# Reading a nanobody interface: a DNA-packaging protein from Eubacteriales

The target is a DNA-packaging protein from Eubacteriales, or possibly one domain of it, and the binder is a nanobody (VHH).

Target sequence: MIEQIKLSMRISHDKLDNDIDANINACLCDLSRVGVATAGKENDPLIVKSAEFYCKWQYNYDGSADRYERAYVALRDSLSLCGDYNAK

Starting nanobody: QVQLQESGGGLVQPGGSLRLSCAASGSTSSILVMGWYRQAPGKQRELVAAIILGEYTAYADSVKGRFTISRDNAKNTVYLQMNSLKPEDTAVYYCTALSTLSFTLYWGQGTQVTVSS

A model of the two together, with the target as the first chain:
Amino acid sequence: MIEQIKLSMRISHDKLDNDIDANINACLCDLSRVGVATAGKENDPLIVKSAEFYCKWQYNYDGSADRYERAYVALRDSLSLCGDYNAK
Amino acid sequence: QVQLQESGGGLVQPGGSLRLSCAASGSTSSILVMGWYRQAPGKQRELVAAIILGEYTAYADSVKGRFTISRDNAKNTVYLQMNSLKPEDTAVYYCTALSTLSFTLYWGQGTQVTVSS
């Protein structure tokens, strides 16, 4: 997961890896909080896309944090109501 | 750039049905999620239904079994079939599309659905 996010954010070094991992874990916690099943899905394309939006939001990528926040919330809330992704 | 064009709202009696339509145009190959939100007067906007990757469907508990979201891939059009309508379904319904190219949630203009005796 982290390598896909680094590629999307154009990061070619490892100096931010601890911060990125912390934000990935925060994203997974927020997904779990709203009922999205994340266990064993760390490589699921929609979970990875959620983490990509979340990290771009947190780091204000290209100055567009508000746009990435709205994209993250929209995807998160859709997953929380999707039977294939909810924690039941 | 994604443009959304909504239709199908109106006035209906309790127990009746309506079908909402939303046609997407522009950069539609990048759309990850299409869906419907609604907002009743004095309430927060809520997600009603979504279709993810054109395949996975999602529904709010309050509409499960009554509403059905579907997609016509050839027309990039999403439908919301609303059956067994109740007065609490009265709201402005907004079509949305989430693009992975622009990382933008696009919104339609909204269409009024009124369920009233």

Every structure and binding outcome here is computed, and none is measured. Residues are numbered sequentially along each chain, without an antibody numbering scheme.

The starting design sits on a mostly helical surface. In CDR1, Leu32 lies against target Leu46 and Leu75. Framework Leu47 and CDR2 cover the target from Asp77 to Asp84, with CDR2 also reaching target Leu46. CDR3 runs across target Lys49, Phe53, Arg67, Tyr68, Ala71, Ala74 and Leu75.

Each variant is built on and compared with the baseline, the best design so far, which stays in place unless a variant improves on it.

## 1. I52K

Computationally, the binder carrying I52K binds far less favorably than the baseline. Ile52 in CDR2 rests on target Leu46, Ser78 and Leu79, whereas the lysine variant cannot be placed reliably on the target. Burying a charge in this largely nonpolar patch is probably too costly.

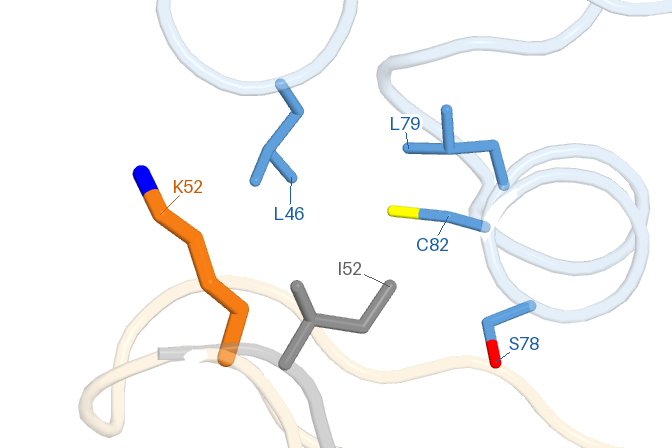
I52K beside target Leu46, Ser78, Leu79 and Cys82, with the old side chain gray, the new one orange and the target's residues blue. The close-ups each come from a single predicted structure, whose polar contacts are dashed; the description keeps to bonds found in a majority of the models.

## 2. A58V

The prediction classes A58V as strongly affinity-reducing. Like alanine, valine at this CDR2 position touches target Leu81 and Cys82, but the backbone hydrogen bond from binder Tyr59 to target Leu81 disappears. The branched side chain probably crowds a place where the two chains run close together.

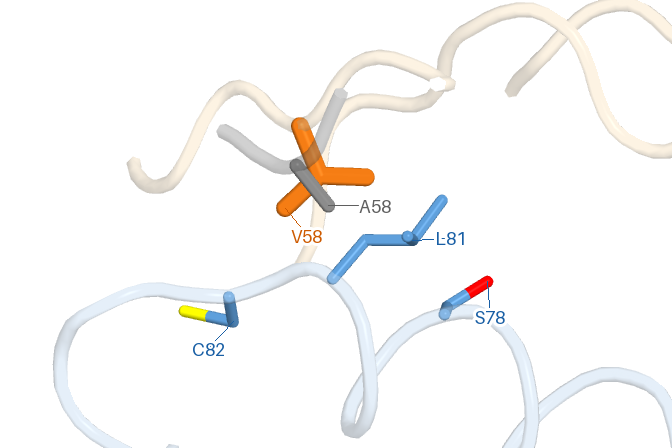
A58V with target Ser78, Leu81 and Cys82.

## 3. A50E+Y56F

Under A50E+Y56F, the interface is expected to become much weaker. In the baseline's CDR2, Ala50 grazes target Ser78 and Tyr56 leans on target Asp84. The variant yields no dependable binding geometry. A long, charged glutamate may fit poorly in alanine's place, but this pair cannot separate the two effects.

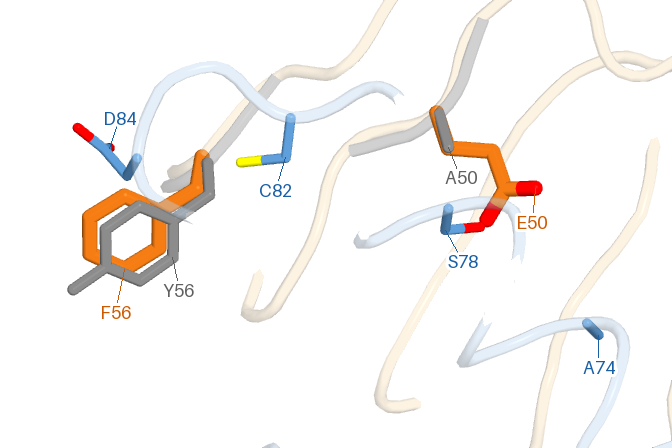
A50E+Y56F laid onto the earlier design's pose, with target Ala74, Ser78, Cys82 and Asp84.

## 4. S102D+F103Y

The binder carrying S102D+F103Y is predicted to bind more favorably, and it becomes the baseline. Both changes are in CDR3. Tyr103 keeps phenylalanine's packing on target Phe53 and Tyr68, adds packing on Arg67, and hydrogen-bonds to Glu52 and Lys56. Asp102 only brushes target Arg67, losing the backbone hydrogen bond of Ser102. The new polar contacts or the negative charge near basic residues could each contribute.

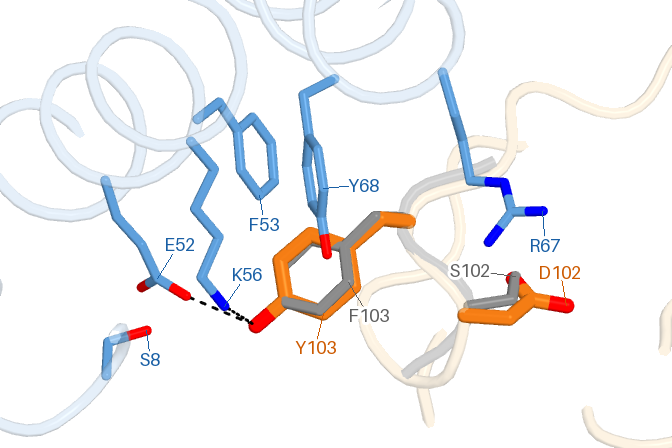
S102D+F103Y with target Glu52, Phe53, Lys56, Arg67 and Tyr68.

## 5. L32S+Y103F

L32S+Y103F is computed to be affinity-reducing. Leu32 lies on target Leu75, while the smaller, polar serine finds no lasting partner. Phe103 packs against target Phe53, Lys56 and Tyr68 but cannot hydrogen-bond to Glu52 or Lys56. Either loss might be responsible, and extra packing by binder Leu98 and Thr104 does not compensate.

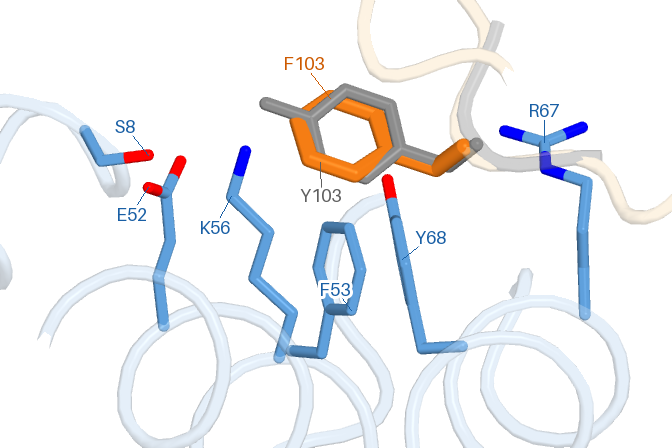
The Y103F change with target Glu52, Phe53, Lys56, Arg67 and Tyr68.

## 6. Y59F

Under Y59F, the modelled interface becomes neither stronger nor weaker, and Tyr59 stays. This CDR2 residue bonds to target Leu81 backbone to backbone, which phenylalanine also does, so the hydroxyl appears dispensable. Binder Ile52 loses contact with target Leu79 at no evident cost.

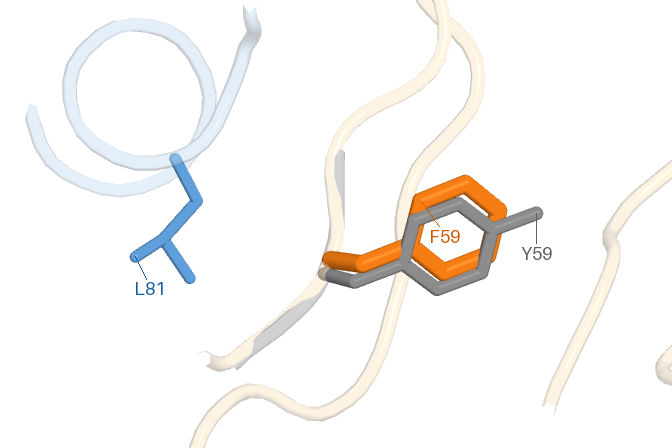
Y59F with target Leu81.

## 7. L53F+A58G

Computationally, L53F+A58G binds comparably to the baseline, and it is not adopted. Binder Phe53 gives up leucine's contact with target Leu46, Gly58 hardly reaches target Leu81 and Cys82, and the Tyr59 backbone bond is lost. New packing of binder Ala50, Tyr56 and Leu98 on target Ser78, Tyr85 and Leu75, respectively, may offset this. Losing that bond therefore need not be costly in itself.

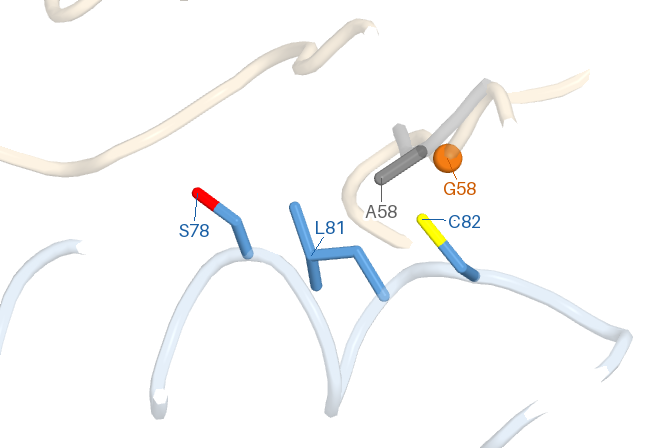
The A58G change with target Ser78, Leu81 and Cys82.

## 8. Y103G

Y103G is classed as affinity-enhancing in the prediction and is carried forward. Glycine surrenders tyrosine's hydrogen bonds to target Glu52 and Lys56 and only skims Phe53, Arg67, Tyr68 and Ala71. Meanwhile, binder Asp102 gains a backbone hydrogen bond to target Arg67, and binder Tyr56 reaches target Tyr85. The local losses do not explain an improvement, but removing the ring may let CDR3 settle more comfortably.

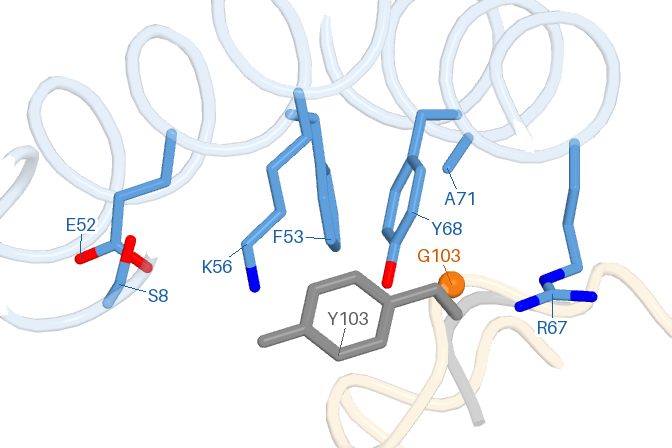
Y103G with target Glu52, Phe53, Lys56, Arg67, Tyr68 and Ala71.

## 9. G103D

Under G103D, the interface is predicted to become stronger, giving a new baseline with aspartate at both 102 and 103. Where glycine made only glancing contact, Asp103 packs on target Phe53 and Tyr68 and forms a salt bridge with target Lys56. Charge pairing without a bulky ring plausibly outweighs the lost contact between binder Tyr56 and target Tyr85.

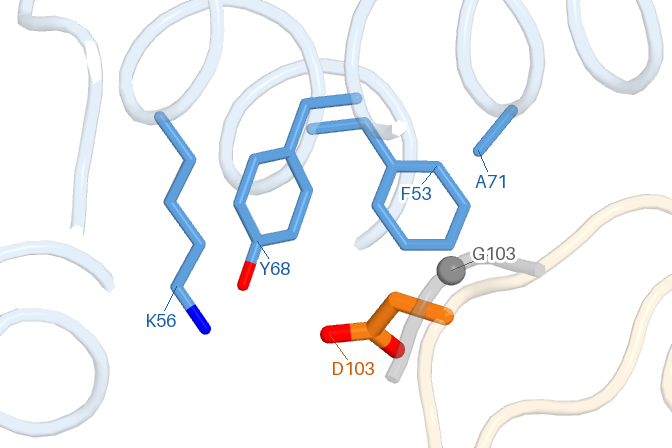
G103D with target Phe53, Lys56, Tyr68 and Ala71.

## 10. T57I

The binder carrying T57I is expected to bind about as well as the baseline, so Thr57 remains. Either residue at this CDR2 position sits at the fringe of target Leu81, Cys82 and Gly83, probably leaving little for added hydrophobicity to bury. Binder Tyr56 gains target Tyr85, while binder Ile52 loses target Cys82.

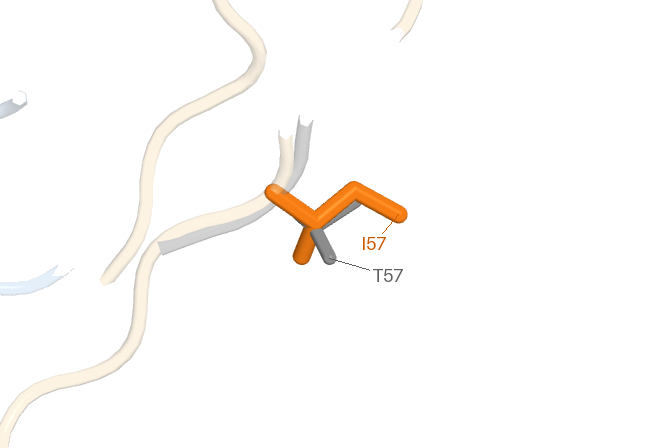
T57I, with no target residue close enough to be drawn.

## 11. L98I

L98I is computed to be affinity-neutral and is not kept. Leu98 in CDR3 covers target Phe53 and Ala71, while isoleucine covers Phe53, Ala74 and Leu75. Binder Thr100 and Leu105 also pick up target Lys49 and Arg70, respectively. This nonpolar patch seems to accept either shape.

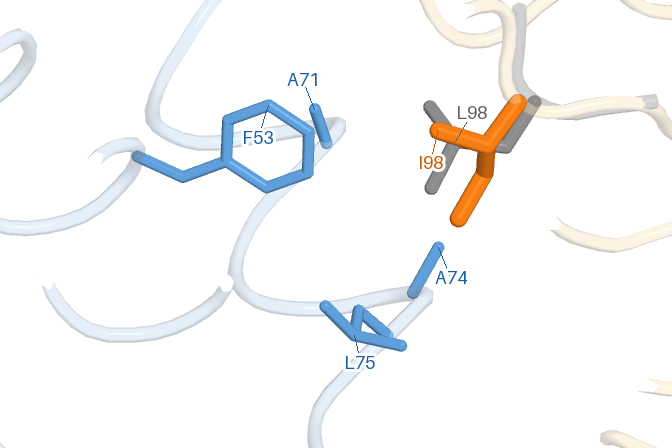
L98I with target Phe53, Ala71, Ala74 and Leu75.

## 12. Y56F

Under Y56F, the predicted interface strength is essentially unchanged, and Tyr56 stays. Both rings rest on target Asp84, so the hydroxyl seems to add little. This points to A50E as the likelier cause of the loss in variant 3, although the baseline has since changed.

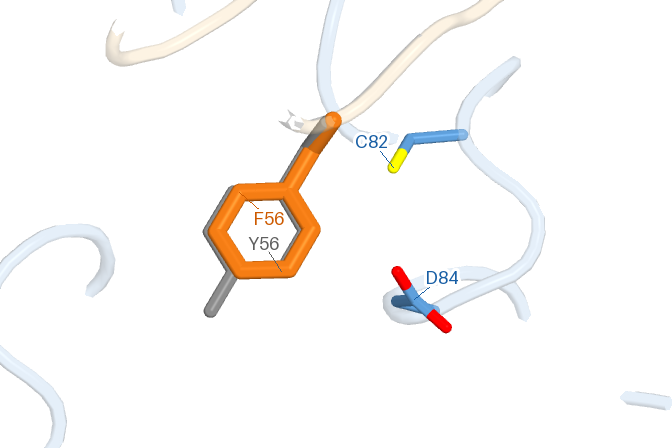
Y56F with target Cys82 and Asp84.

## 13. V33P+L53T

Computationally, V33P+L53T binds far less favorably than the baseline. In CDR1, Pro33 presses on target Leu75 and Ser78, which valine scarcely reached, but neighboring Leu32 loses Leu75. Binder Thr53 lets go of target Leu46. Added contacts from binder Tyr56 and Ala58 do not rescue the design. Proline may distort CDR1, though neither change is tested alone.

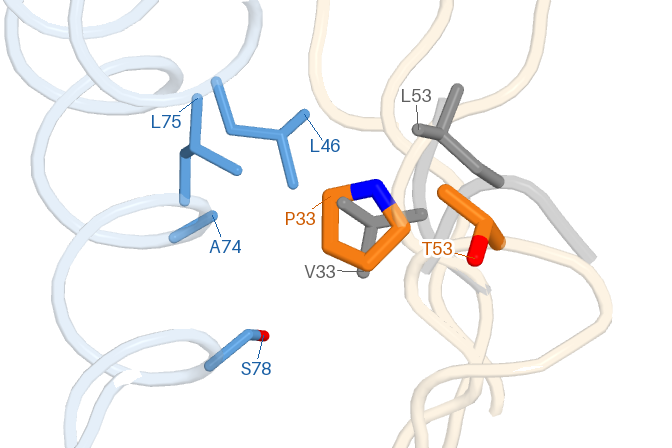
V33P+L53T with target Leu46, Ala74, Leu75 and Ser78.

## 14. A58T

The prediction classes A58T as strongly affinity-reducing. Threonine keeps alanine's packing on target Leu81 and Cys82 and even hydrogen-bonds to their backbone, but the binder's Tyr59 bond to Leu81 is lost. As with valine, a branched side chain appears too large here, whatever new bonds it offers.

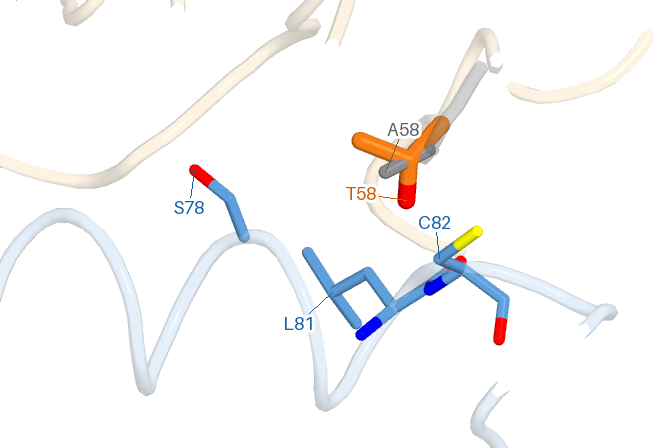
A58T with target Ser78, Leu81 and Cys82.

## 15. A58Y

Under A58Y, the interface is expected to become much weaker. Alanine fits against target Leu81 and Cys82, but with tyrosine no trustworthy arrangement of the complex emerges. The series suggests a size limit: glycine is tolerated alongside L53F, while every larger residue tried is heavily penalized.

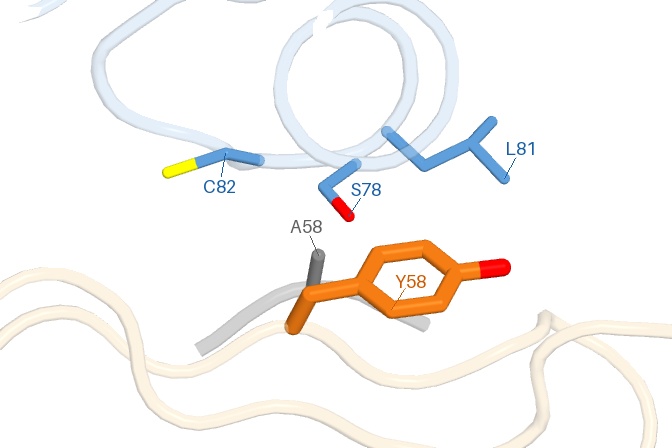
A58Y with target Ser78, Leu81 and Cys82.

## 16. D102E+D103R

The binder carrying D102E+D103R is predicted to bind far less favorably, and it docks differently. Glu102 loses even aspartate's light contact with target Arg67. Arg103 lies on target Leu81, abandoning Phe53, Tyr68 and the Lys56 salt bridge. Repulsion from target Lys56 is a plausible cause, though D102E may contribute.

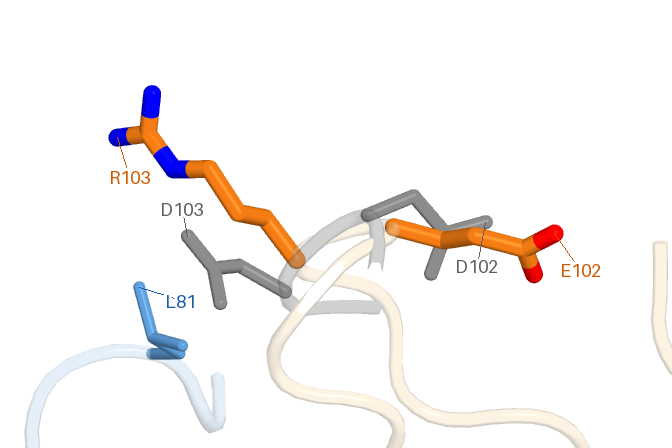
D102E+D103R with target Leu81, the old binder laid onto the new pose.

## 17. L53P+T100V

L53P+T100V is computed to be affinity-reducing. Binder Pro53 retains leucine's contact with target Leu46, and Val100 in CDR3 packs on target Lys49, which threonine only grazed. Binder Ile52 trades target Ser78 for Tyr85. These contacts do not clearly explain the decline, although proline could strain CDR2.

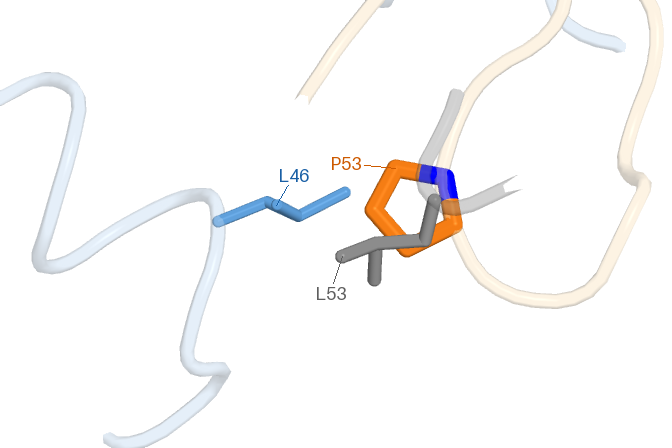
The L53P change with target Leu46.

## 18. L32Y+Y56H

Under L32Y+Y56H, the modelled interface becomes much weaker. Tyr32 leaves leucine's partner, target Leu75, for Leu46 and Lys49. Binder His56 keeps the ring packing on target Asp84 and adds a hydrogen bond to it. Losing Leu75 may matter, as in variants 5 and 13, but none of these isolates that effect.

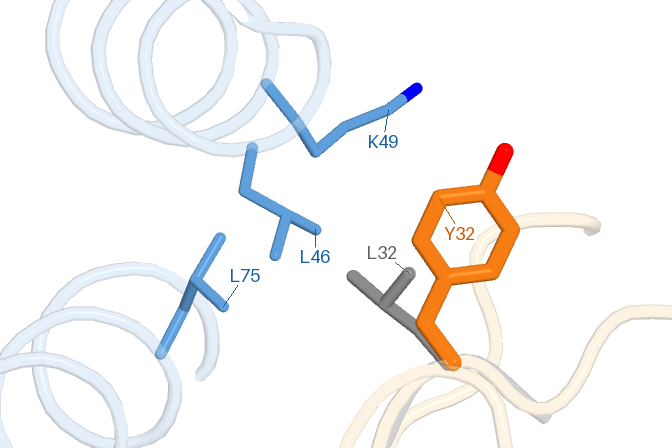
The L32Y change with target Leu46, Lys49 and Leu75.

## 19. L32I+D103K

Computationally, L32I+D103K binds far less favorably, in an altered pose. Binder residue 32 moves from target Leu75 to Ser78. Lys103 lands on target Leu81, giving up Phe53, Tyr68 and the Lys56 salt bridge. The resemblance to variant 16 suggests that positive charge at 103 is poorly tolerated, although both variants carry a second change.

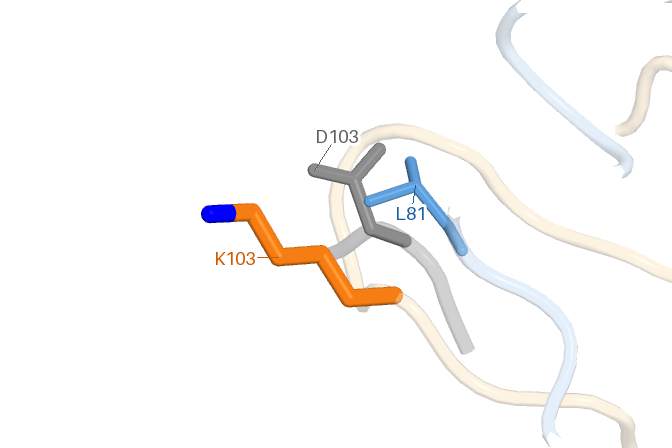
The D103K change with target Leu81, the old binder laid onto the new pose.

## The final design and what the target wants

The best design overall is variant 9, which differs from the start by S102D+F103D. It has a confidently modelled interface and is predicted to bind far better than the starting nanobody.

Final nanobody: QVQLQESGGGLVQPGGSLRLSCAASGSTSSILVMGWYRQAPGKQRELVAAIILGEYTAYADSVKGRFTISRDNAKNTVYLQMNSLKPEDTAVYYCTALSTLDDTLYWGQGTQVTVSS

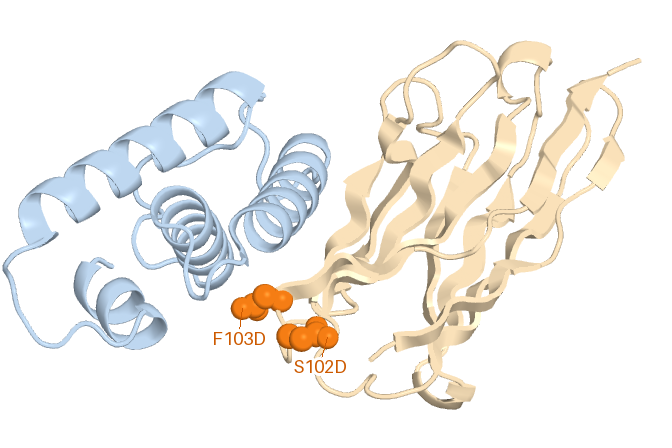
The whole final complex, with the target pale blue, the binder pale orange and the side chains that differ from the start as orange spheres.

The predictions favor a compact acidic residue at binder position 103, where aspartate pairs with target Lys56 and packs on Phe53 and Tyr68. It outperforms glycine, which in turn outperforms tyrosine. Asp102 is retained, but its own contribution is never isolated.

Much of the remaining interface is nonpolar. Binder Leu32 covers target Leu75, Ile52 and Leu53 meet target Leu46, and Leu98 lies on target Phe53 and Ala71, with isoleucine an acceptable substitute at 98. Binder Leu47 and Leu105 add packing, though neither is varied. Against target Leu81 and Cys82, the predictions favor a very small residue at 58, beside the backbone bond from residue 59. Tyrosine or phenylalanine serves at 56 or 59, and threonine or isoleucine at 57.

The clearest things to avoid are lysine at 52 and side chains larger than alanine at 58. Paired changes also argue, less directly, against positive charge at 103, glutamate at 50, proline at 33 or 53, and replacements that take residue 32 off target Leu75.